# Mutations in a minibinder directed at a DUF86 domain-containing protein

The target is a bacterial DUF86 domain-containing protein, or possibly one domain of it. Its binding site is largely helical and mixes charged side chains with small serines and alanines.

Target sequence: MSASSDLKSQVMKSLLQAKSHLEYSFKKVQKIPLSSENLTEEQLETLESFSSRFARLSDMIISKYFRLLLKEKDPAYQGSVLDILNQAEKYGWIEDAKIWKRIRELRNVAAHEYEASNYKQLYTELIQLTPHLLKVSVDL

Starting sequence of the 90-residue binder: MSKEEVFEKFYEDAKRIFEEGDGDIEEFKESSASFSQALAGALFENEGDPEKALEVVRKIKEIVKKHAKDPKEALRALNFNERYVEDAKQ

Structure prediction before any mutation:
Amino acid sequence: MSASSDLKSQVMKSLLQAKSHLEYSFKKVQKIPLSSENLTEEQLETLESFSSRFARLSDMIISKYFRLLLKEKDPAYQGSVLDILNQAEKYGWIEDAKIWKRIRELRNVAAHEYEASNYKQLYTELIQLTPHLLKVSVDL
Amino acid sequence: MSKEEVFEKFYEDAKRIFEEGDGDIEEFKESSASFSQALAGALFENEGDPEKALEVVRKIKEIVKKHAKDPKEALRALNFNERYVEDAKQ
């Protein structure tokens, strides 16, 4: 009982920190002119930090937070990322599992897409999807 | 594969690709992507060591800086992983 309560409290604190990190980077990347052919090294580092924080928050929400919540309902729960997202939609933790499947797709692309010519397409969509990550409640 | 084996594999791949090979960026991207995908599982299952993972990423950055003909793309991949791990330390 106490150990389980401590774990959930630790996950909530980690989520708040990860959200704060992503919010900071999200604010900065919106000022970057993605259509420019000549981004500075500082701007490129900001894009990389943003995508990394997007990835970390999405991973933490799905693989740690939602899995914890599902295991609270069924201690034997073992499901794939896809199953977790379907259950999260069922319980109303997210509004649309299809949006979150796209978040996971882009999370994987961001891990290895580093061609400058592809930045506009990738980062525009990451920016559009970020509010879905930030609005997940930490007190479900 | 264990979390330490995942970290060591990425390091050994980078040495093979950049110190010993021709710096094949597509092969490096595959190894980096595999590392990135495994890293989340390792860290969030409380079985990974963020300090070890960060040390590996930093060692690979030094290999790339020293040996790669065009290090920019590889360094960007490593910056993604470095930020991910640094944030996990907190």

The binder's second helix lies against target residues Asp59, Lys64, Arg107 and His112, while its fourth meets the stretch from Glu48 to Asp59 and the target loop bearing Tyr114. All structures and outcomes described here are computed predictions, plausible but untested by experiment. Each trial mutates the best design so far, called the parent sequence, and is compared with it.

## Arginine in place of Lys65

Carrying arginine in place of Lys65, the modelled complex appears about as stable as that of the parent sequence. Neither side chain at this third-helix position touches the target consistently, and the mutation is not kept.

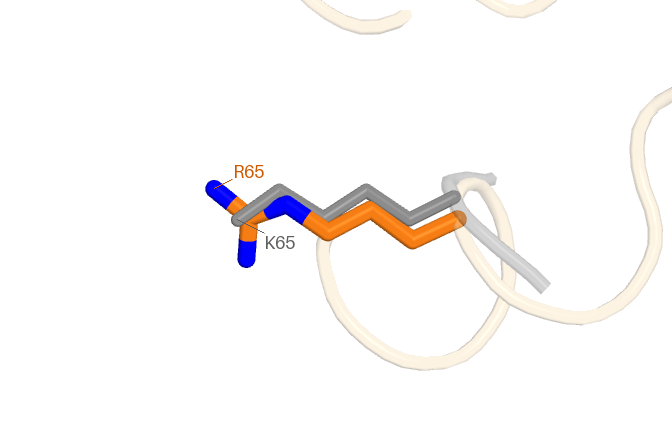
Arginine (orange) in place of Lys65 (gray), with no target residue (blue in other close-ups) near enough to draw. Here and below, any dashes link polar atoms that lie close in one sampled model; the text follows the consensus of the predictions, so the two can differ.

## Glutamate in place of Lys29, serine in place of Arg76

The binding prediction for glutamate at 29 with serine at 76 is a large loss, with no reliable placement on the target. Lys29 only grazes target His112, whereas Arg76 forms salt bridges with target Glu41 and Glu48 and a hydrogen bond to Tyr119. Losing these is the likelier cause, although the mutations are not tested separately.

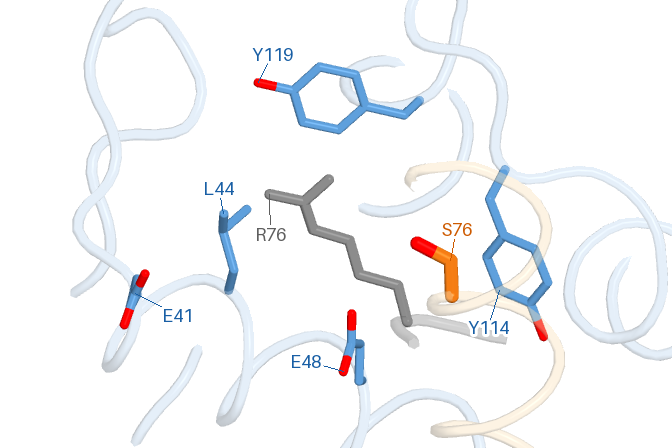
Serine in place of Arg76, beside target Glu41, Glu48 and Tyr119.

## Asparagine in place of Arg76, leucine in place of Phe80

Predicted binding with asparagine at 76 and leucine at 80 worsens sharply, and no dependable complex emerges. In the parent sequence, Phe80 rests on target Ser51, Ser52, Ala55, Ala110 and Ala111. Leucine may cover this patch poorly and asparagine cannot form salt bridges, so either could be responsible.

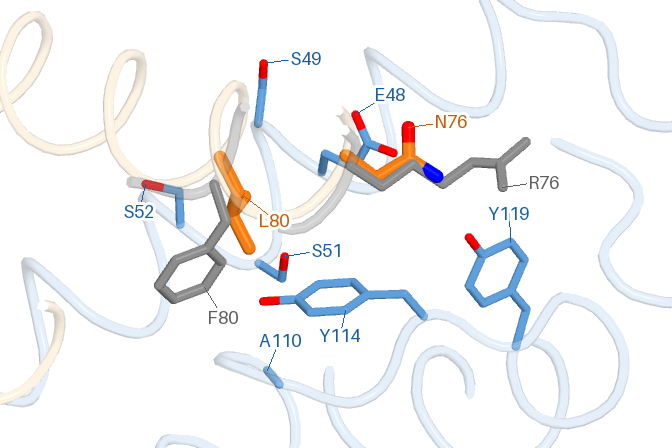
Asparagine at 76 and leucine at 80, overlaid on the parent pose near target Glu48, Ser52 and Tyr114.

## Phenylalanine in place of Glu73, glutamine in place of Asp87

Carrying phenylalanine at 73 and glutamine at 87, the modelled complex appears less stable. Phenylalanine keeps the contact with target Tyr114 and removes a negative charge beside Glu115. Glutamine hydrogen-bonds to target Ser52 but gives up the salt bridge to Arg53, while binder Phe80 and Tyr84 lose their backbone hydrogen bonds with that serine. These losses may outweigh the relief of repulsion.

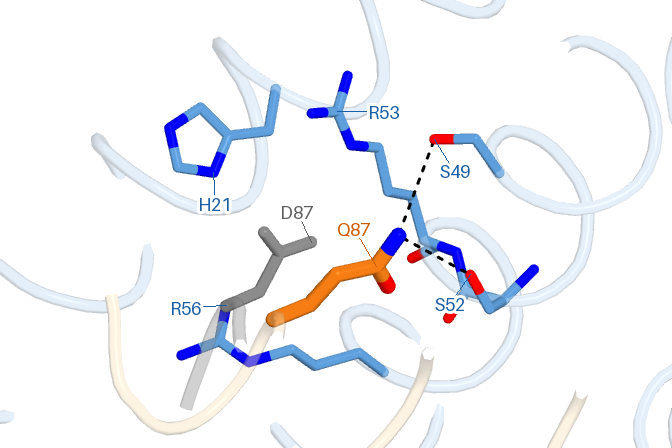
Glutamine in place of Asp87, near target His21, Ser52, Arg53 and Arg56.

## Leucine in place of Ala33, phenylalanine in place of Ala77

The binding prediction for leucine at 33 with phenylalanine at 77 is a loss. Leucine still meets target His112, but phenylalanine loses alanine's contact with target Tyr114 and only brushes Ala111 and His112. Binder Arg76 also stops packing against target Glu48. The ring may fit poorly, though leucine could contribute.

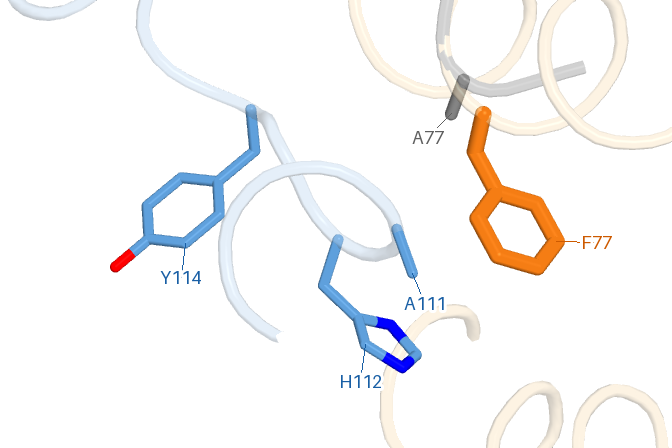
Phenylalanine in place of Ala77, beside target Ala111, His112 and Tyr114.

## Isoleucine in place of Ala77

Predicted binding with isoleucine in place of Ala77 holds. Isoleucine retains target Tyr114 and also reaches His112, suggesting room for moderate bulk but little benefit from it. The starting design remains the parent sequence.

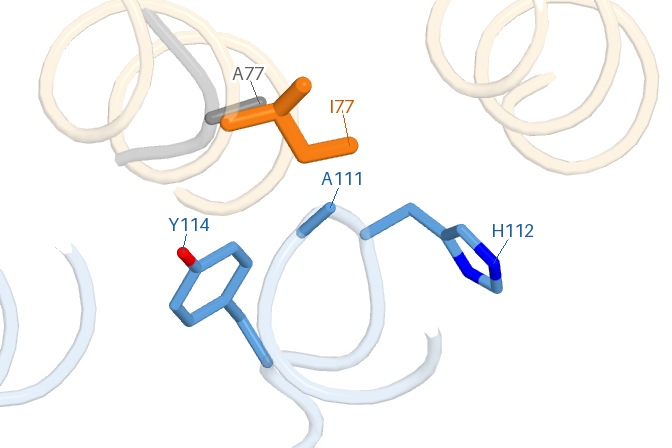
Isoleucine in place of Ala77, beside target Ala111, His112 and Tyr114.

## Methionine in place of Glu73, tryptophan in place of Tyr84

Carrying methionine at 73 and tryptophan at 84, the modelled complex appears far less stable, and its geometry is uncertain. Glu73 ordinarily touches target Tyr114, while Tyr84 lies against target Ala55 and Arg56 and hydrogen-bonds to Asp59. Tryptophan is bulkier and lacks the hydroxyl, which may matter, but its effect is not isolated.

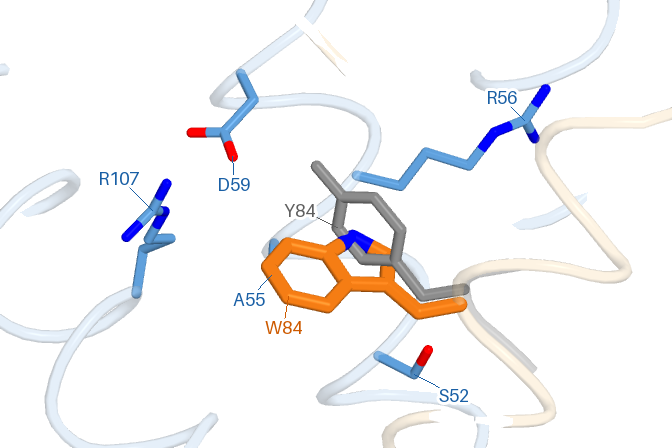
Tryptophan in place of Tyr84, near target Ala55, Arg56 and Asp59.

## Valine in place of Phe44

The binding prediction for valine in place of Phe44 is a gain. Phenylalanine contacts target Asp59, Met60 and Lys64; valine exchanges Met60 for Ser63 and adds a backbone hydrogen bond with Lys64. A smaller side chain may let the second helix settle against this mostly polar surface. The variant becomes the parent sequence.

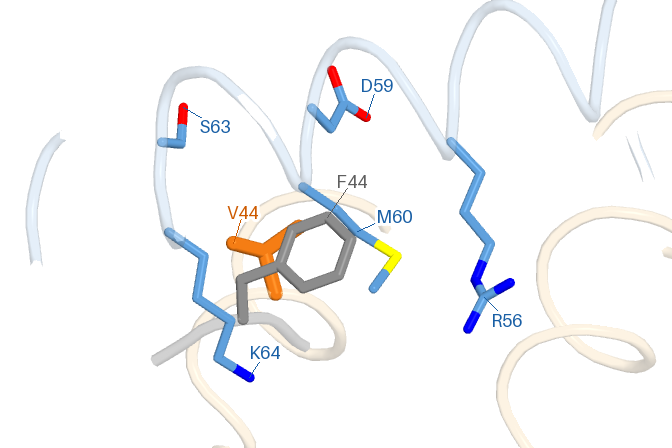
Valine in place of Phe44, near target Asp59, Met60, Ser63 and Lys64.

## Glutamate in place of Asp87

Predicted binding with glutamate in place of Asp87 worsens. The salt bridge to target Arg53 survives, but the longer side chain loses contact with target His21 and Arg56. Charge alone therefore seems insufficient here.

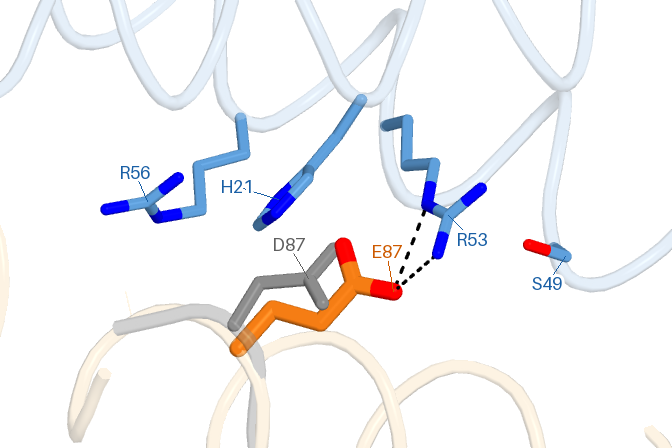
Glutamate in place of Asp87, near target His21, Arg53 and Arg56.

## Threonine in place of Arg83

Carrying threonine in place of Arg83, the modelled complex appears about as stable as before. Threonine removes a positive charge near target Arg53 and touches both that residue and Ser52, but no longer reaches Ser49. These effects may cancel, and the parent sequence is unchanged.

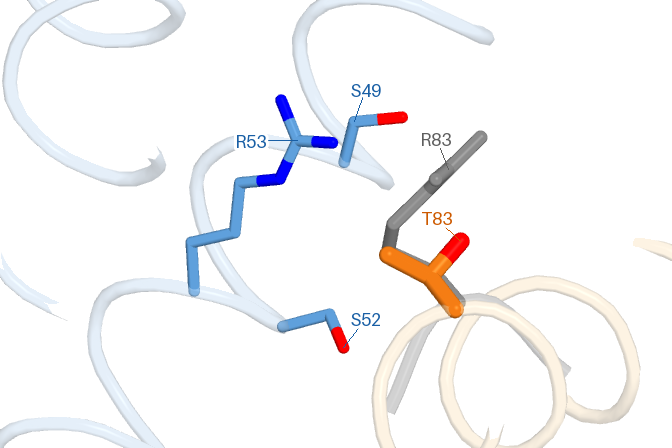
Threonine in place of Arg83, beside target Ser49, Ser52 and Arg53.

## Arginine in place of Lys72, aspartate in place of Phe80

The binding prediction for arginine at 72 with aspartate at 80 is a large loss, leaving the binder without a trustworthy position. Lys72 scarcely reaches target Glu41, and arginine preserves its charge. The more probable cause is aspartate, which puts a carboxylate, costly to bury, where a nonpolar ring fits.

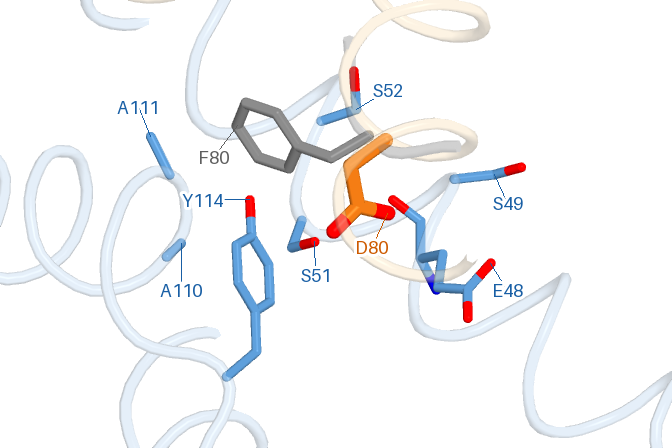
Aspartate in place of Phe80, overlaid on the parent pose near target Ser51, Ser52, Ala110 and Ala111.

## Glutamine in place of both Phe80 and Tyr84

Predicted binding with glutamine at both 80 and 84 worsens greatly, and no convincing arrangement is found. Flexible amides probably cannot reproduce the broad packing of two rings around target Ser52 and Ala55.

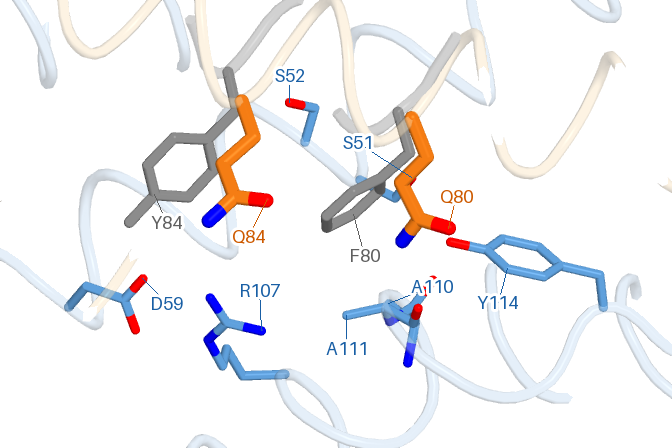
Glutamines at 80 and 84, overlaid on the parent pose near target Ser52, Asp59 and Ala111.

## Tyrosine in place of Phe80, glutamate in place of Tyr84

Carrying tyrosine at 80 and glutamate at 84, the modelled complex appears far less stable and has no reliable structure. The added hydroxyl may crowd the small target residues around position 80, while glutamate removes a ring and may repel target Asp59. The two effects cannot be separated.

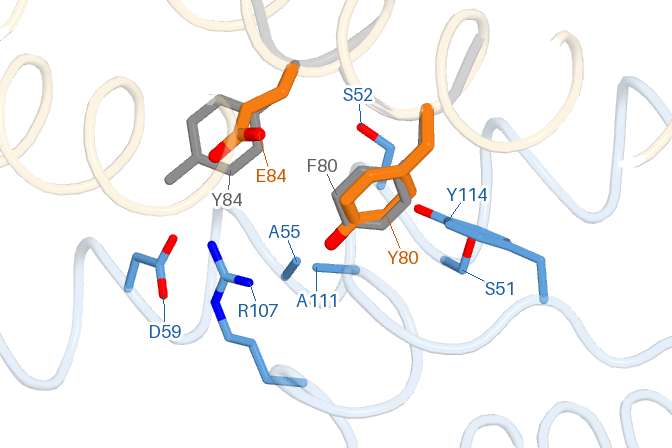
Tyrosine at 80 and glutamate at 84, overlaid on the parent pose near target Ser52, Ala55 and Asp59.

## Leucine in place of Tyr84

The binding prediction for leucine in place of Tyr84 is a large loss, with no credible docking. This single mutation isolates the tyrosine's importance. Hydrophobicity seems insufficient, since leucine offers neither a flat ring for target Ala55 and Arg56 nor a hydroxyl for Asp59.

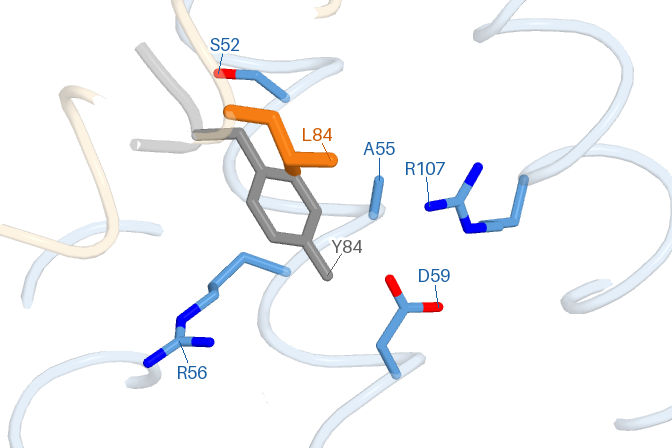
Leucine in place of Tyr84, near target Ala55, Arg56 and Asp59.

## Threonine in place of Asp87

Predicted binding with threonine in place of Asp87 worsens. Threonine touches target Arg53 and Arg56 but loses the salt bridge and the His21 contact. New interactions elsewhere, including a salt bridge from binder Glu45 to target Lys64, apparently do not compensate. Together with the glutamate result, this suggests that both charge and short length matter.

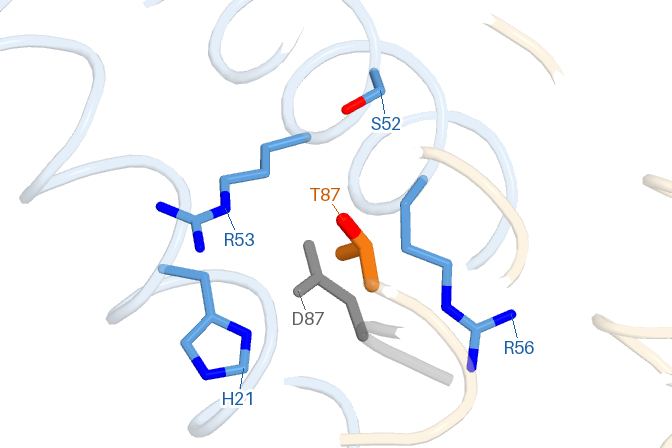
Threonine in place of Asp87, near target His21, Arg53 and Arg56.

## Tyrosine in place of Lys3, isoleucine in place of Val57

Carrying tyrosine at 3 and isoleucine at 57, the modelled complex appears more stable, and both mutations enter the parent sequence. These positions, in the first and third helices, make no persistent target contact before or after, so contacts do not explain the gain.

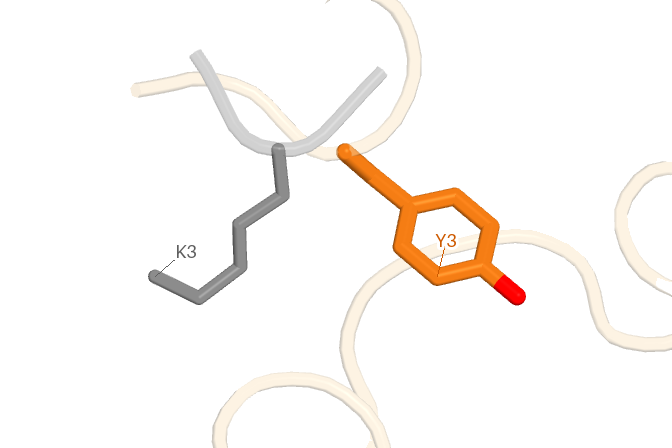
Tyrosine in place of Lys3, with no target residue near enough to draw.

## Lysine in place of Val6, threonine in place of Arg83

The binding prediction for lysine at 6 with threonine at 83 is a gain, and both are kept. Neither residue at position 6, in the first helix, engages the target steadily. Threonine stays against target Ser52 and removes the like charge near Arg53. Because it is neutral alone in an earlier parent sequence, the gain may come from lysine or from the combination.

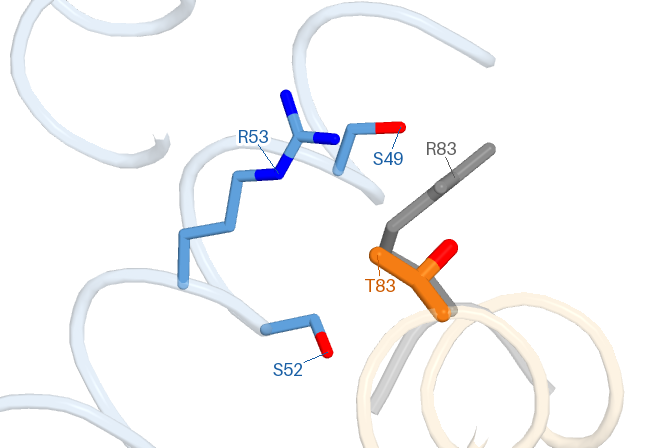
Threonine in place of Arg83, beside target Ser49, Ser52 and Arg53.

## The resulting design and the target's preferences

The best design overall carries Tyr3, Lys6, Val44, Ile57 and Thr83. It is predicted to bind far better than the starting design, and its interface is modelled with confidence.

Final sequence: MSYEEKFEKFYEDAKRIFEEGDGDIEEFKESSASFSQALAGALVENEGDPEKALEVIRKIKEIVKKHAKDPKEALRALNFNETYVEDAKQ

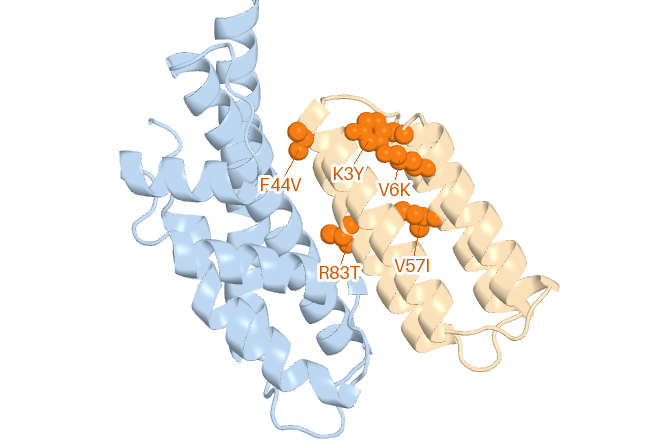
The whole final complex, with the target pale blue, the binder pale orange and the mutated side chains as orange spheres.

The predictions favor an interface carried by the binder's fourth helix. Phe80 covers the target's serine and alanine patch, and Tyr84 combines ring packing with a hydrogen bond to target Asp59. Complementary charges flank this pair, with a long, positive Arg76 for target Glu48 and a short, negative Asp87 for target Arg53. Single mutations support the preferences at 84 and 87, whereas those at 76 and 80 are inferred from paired mutations.

Around this core, the predictions favor a compact valine at binder position 44 and accept threonine at 83 and alanine or isoleucine at 77. They argue against replacing either central ring, shortening and neutralizing Arg76, or changing the length or charge of Asp87.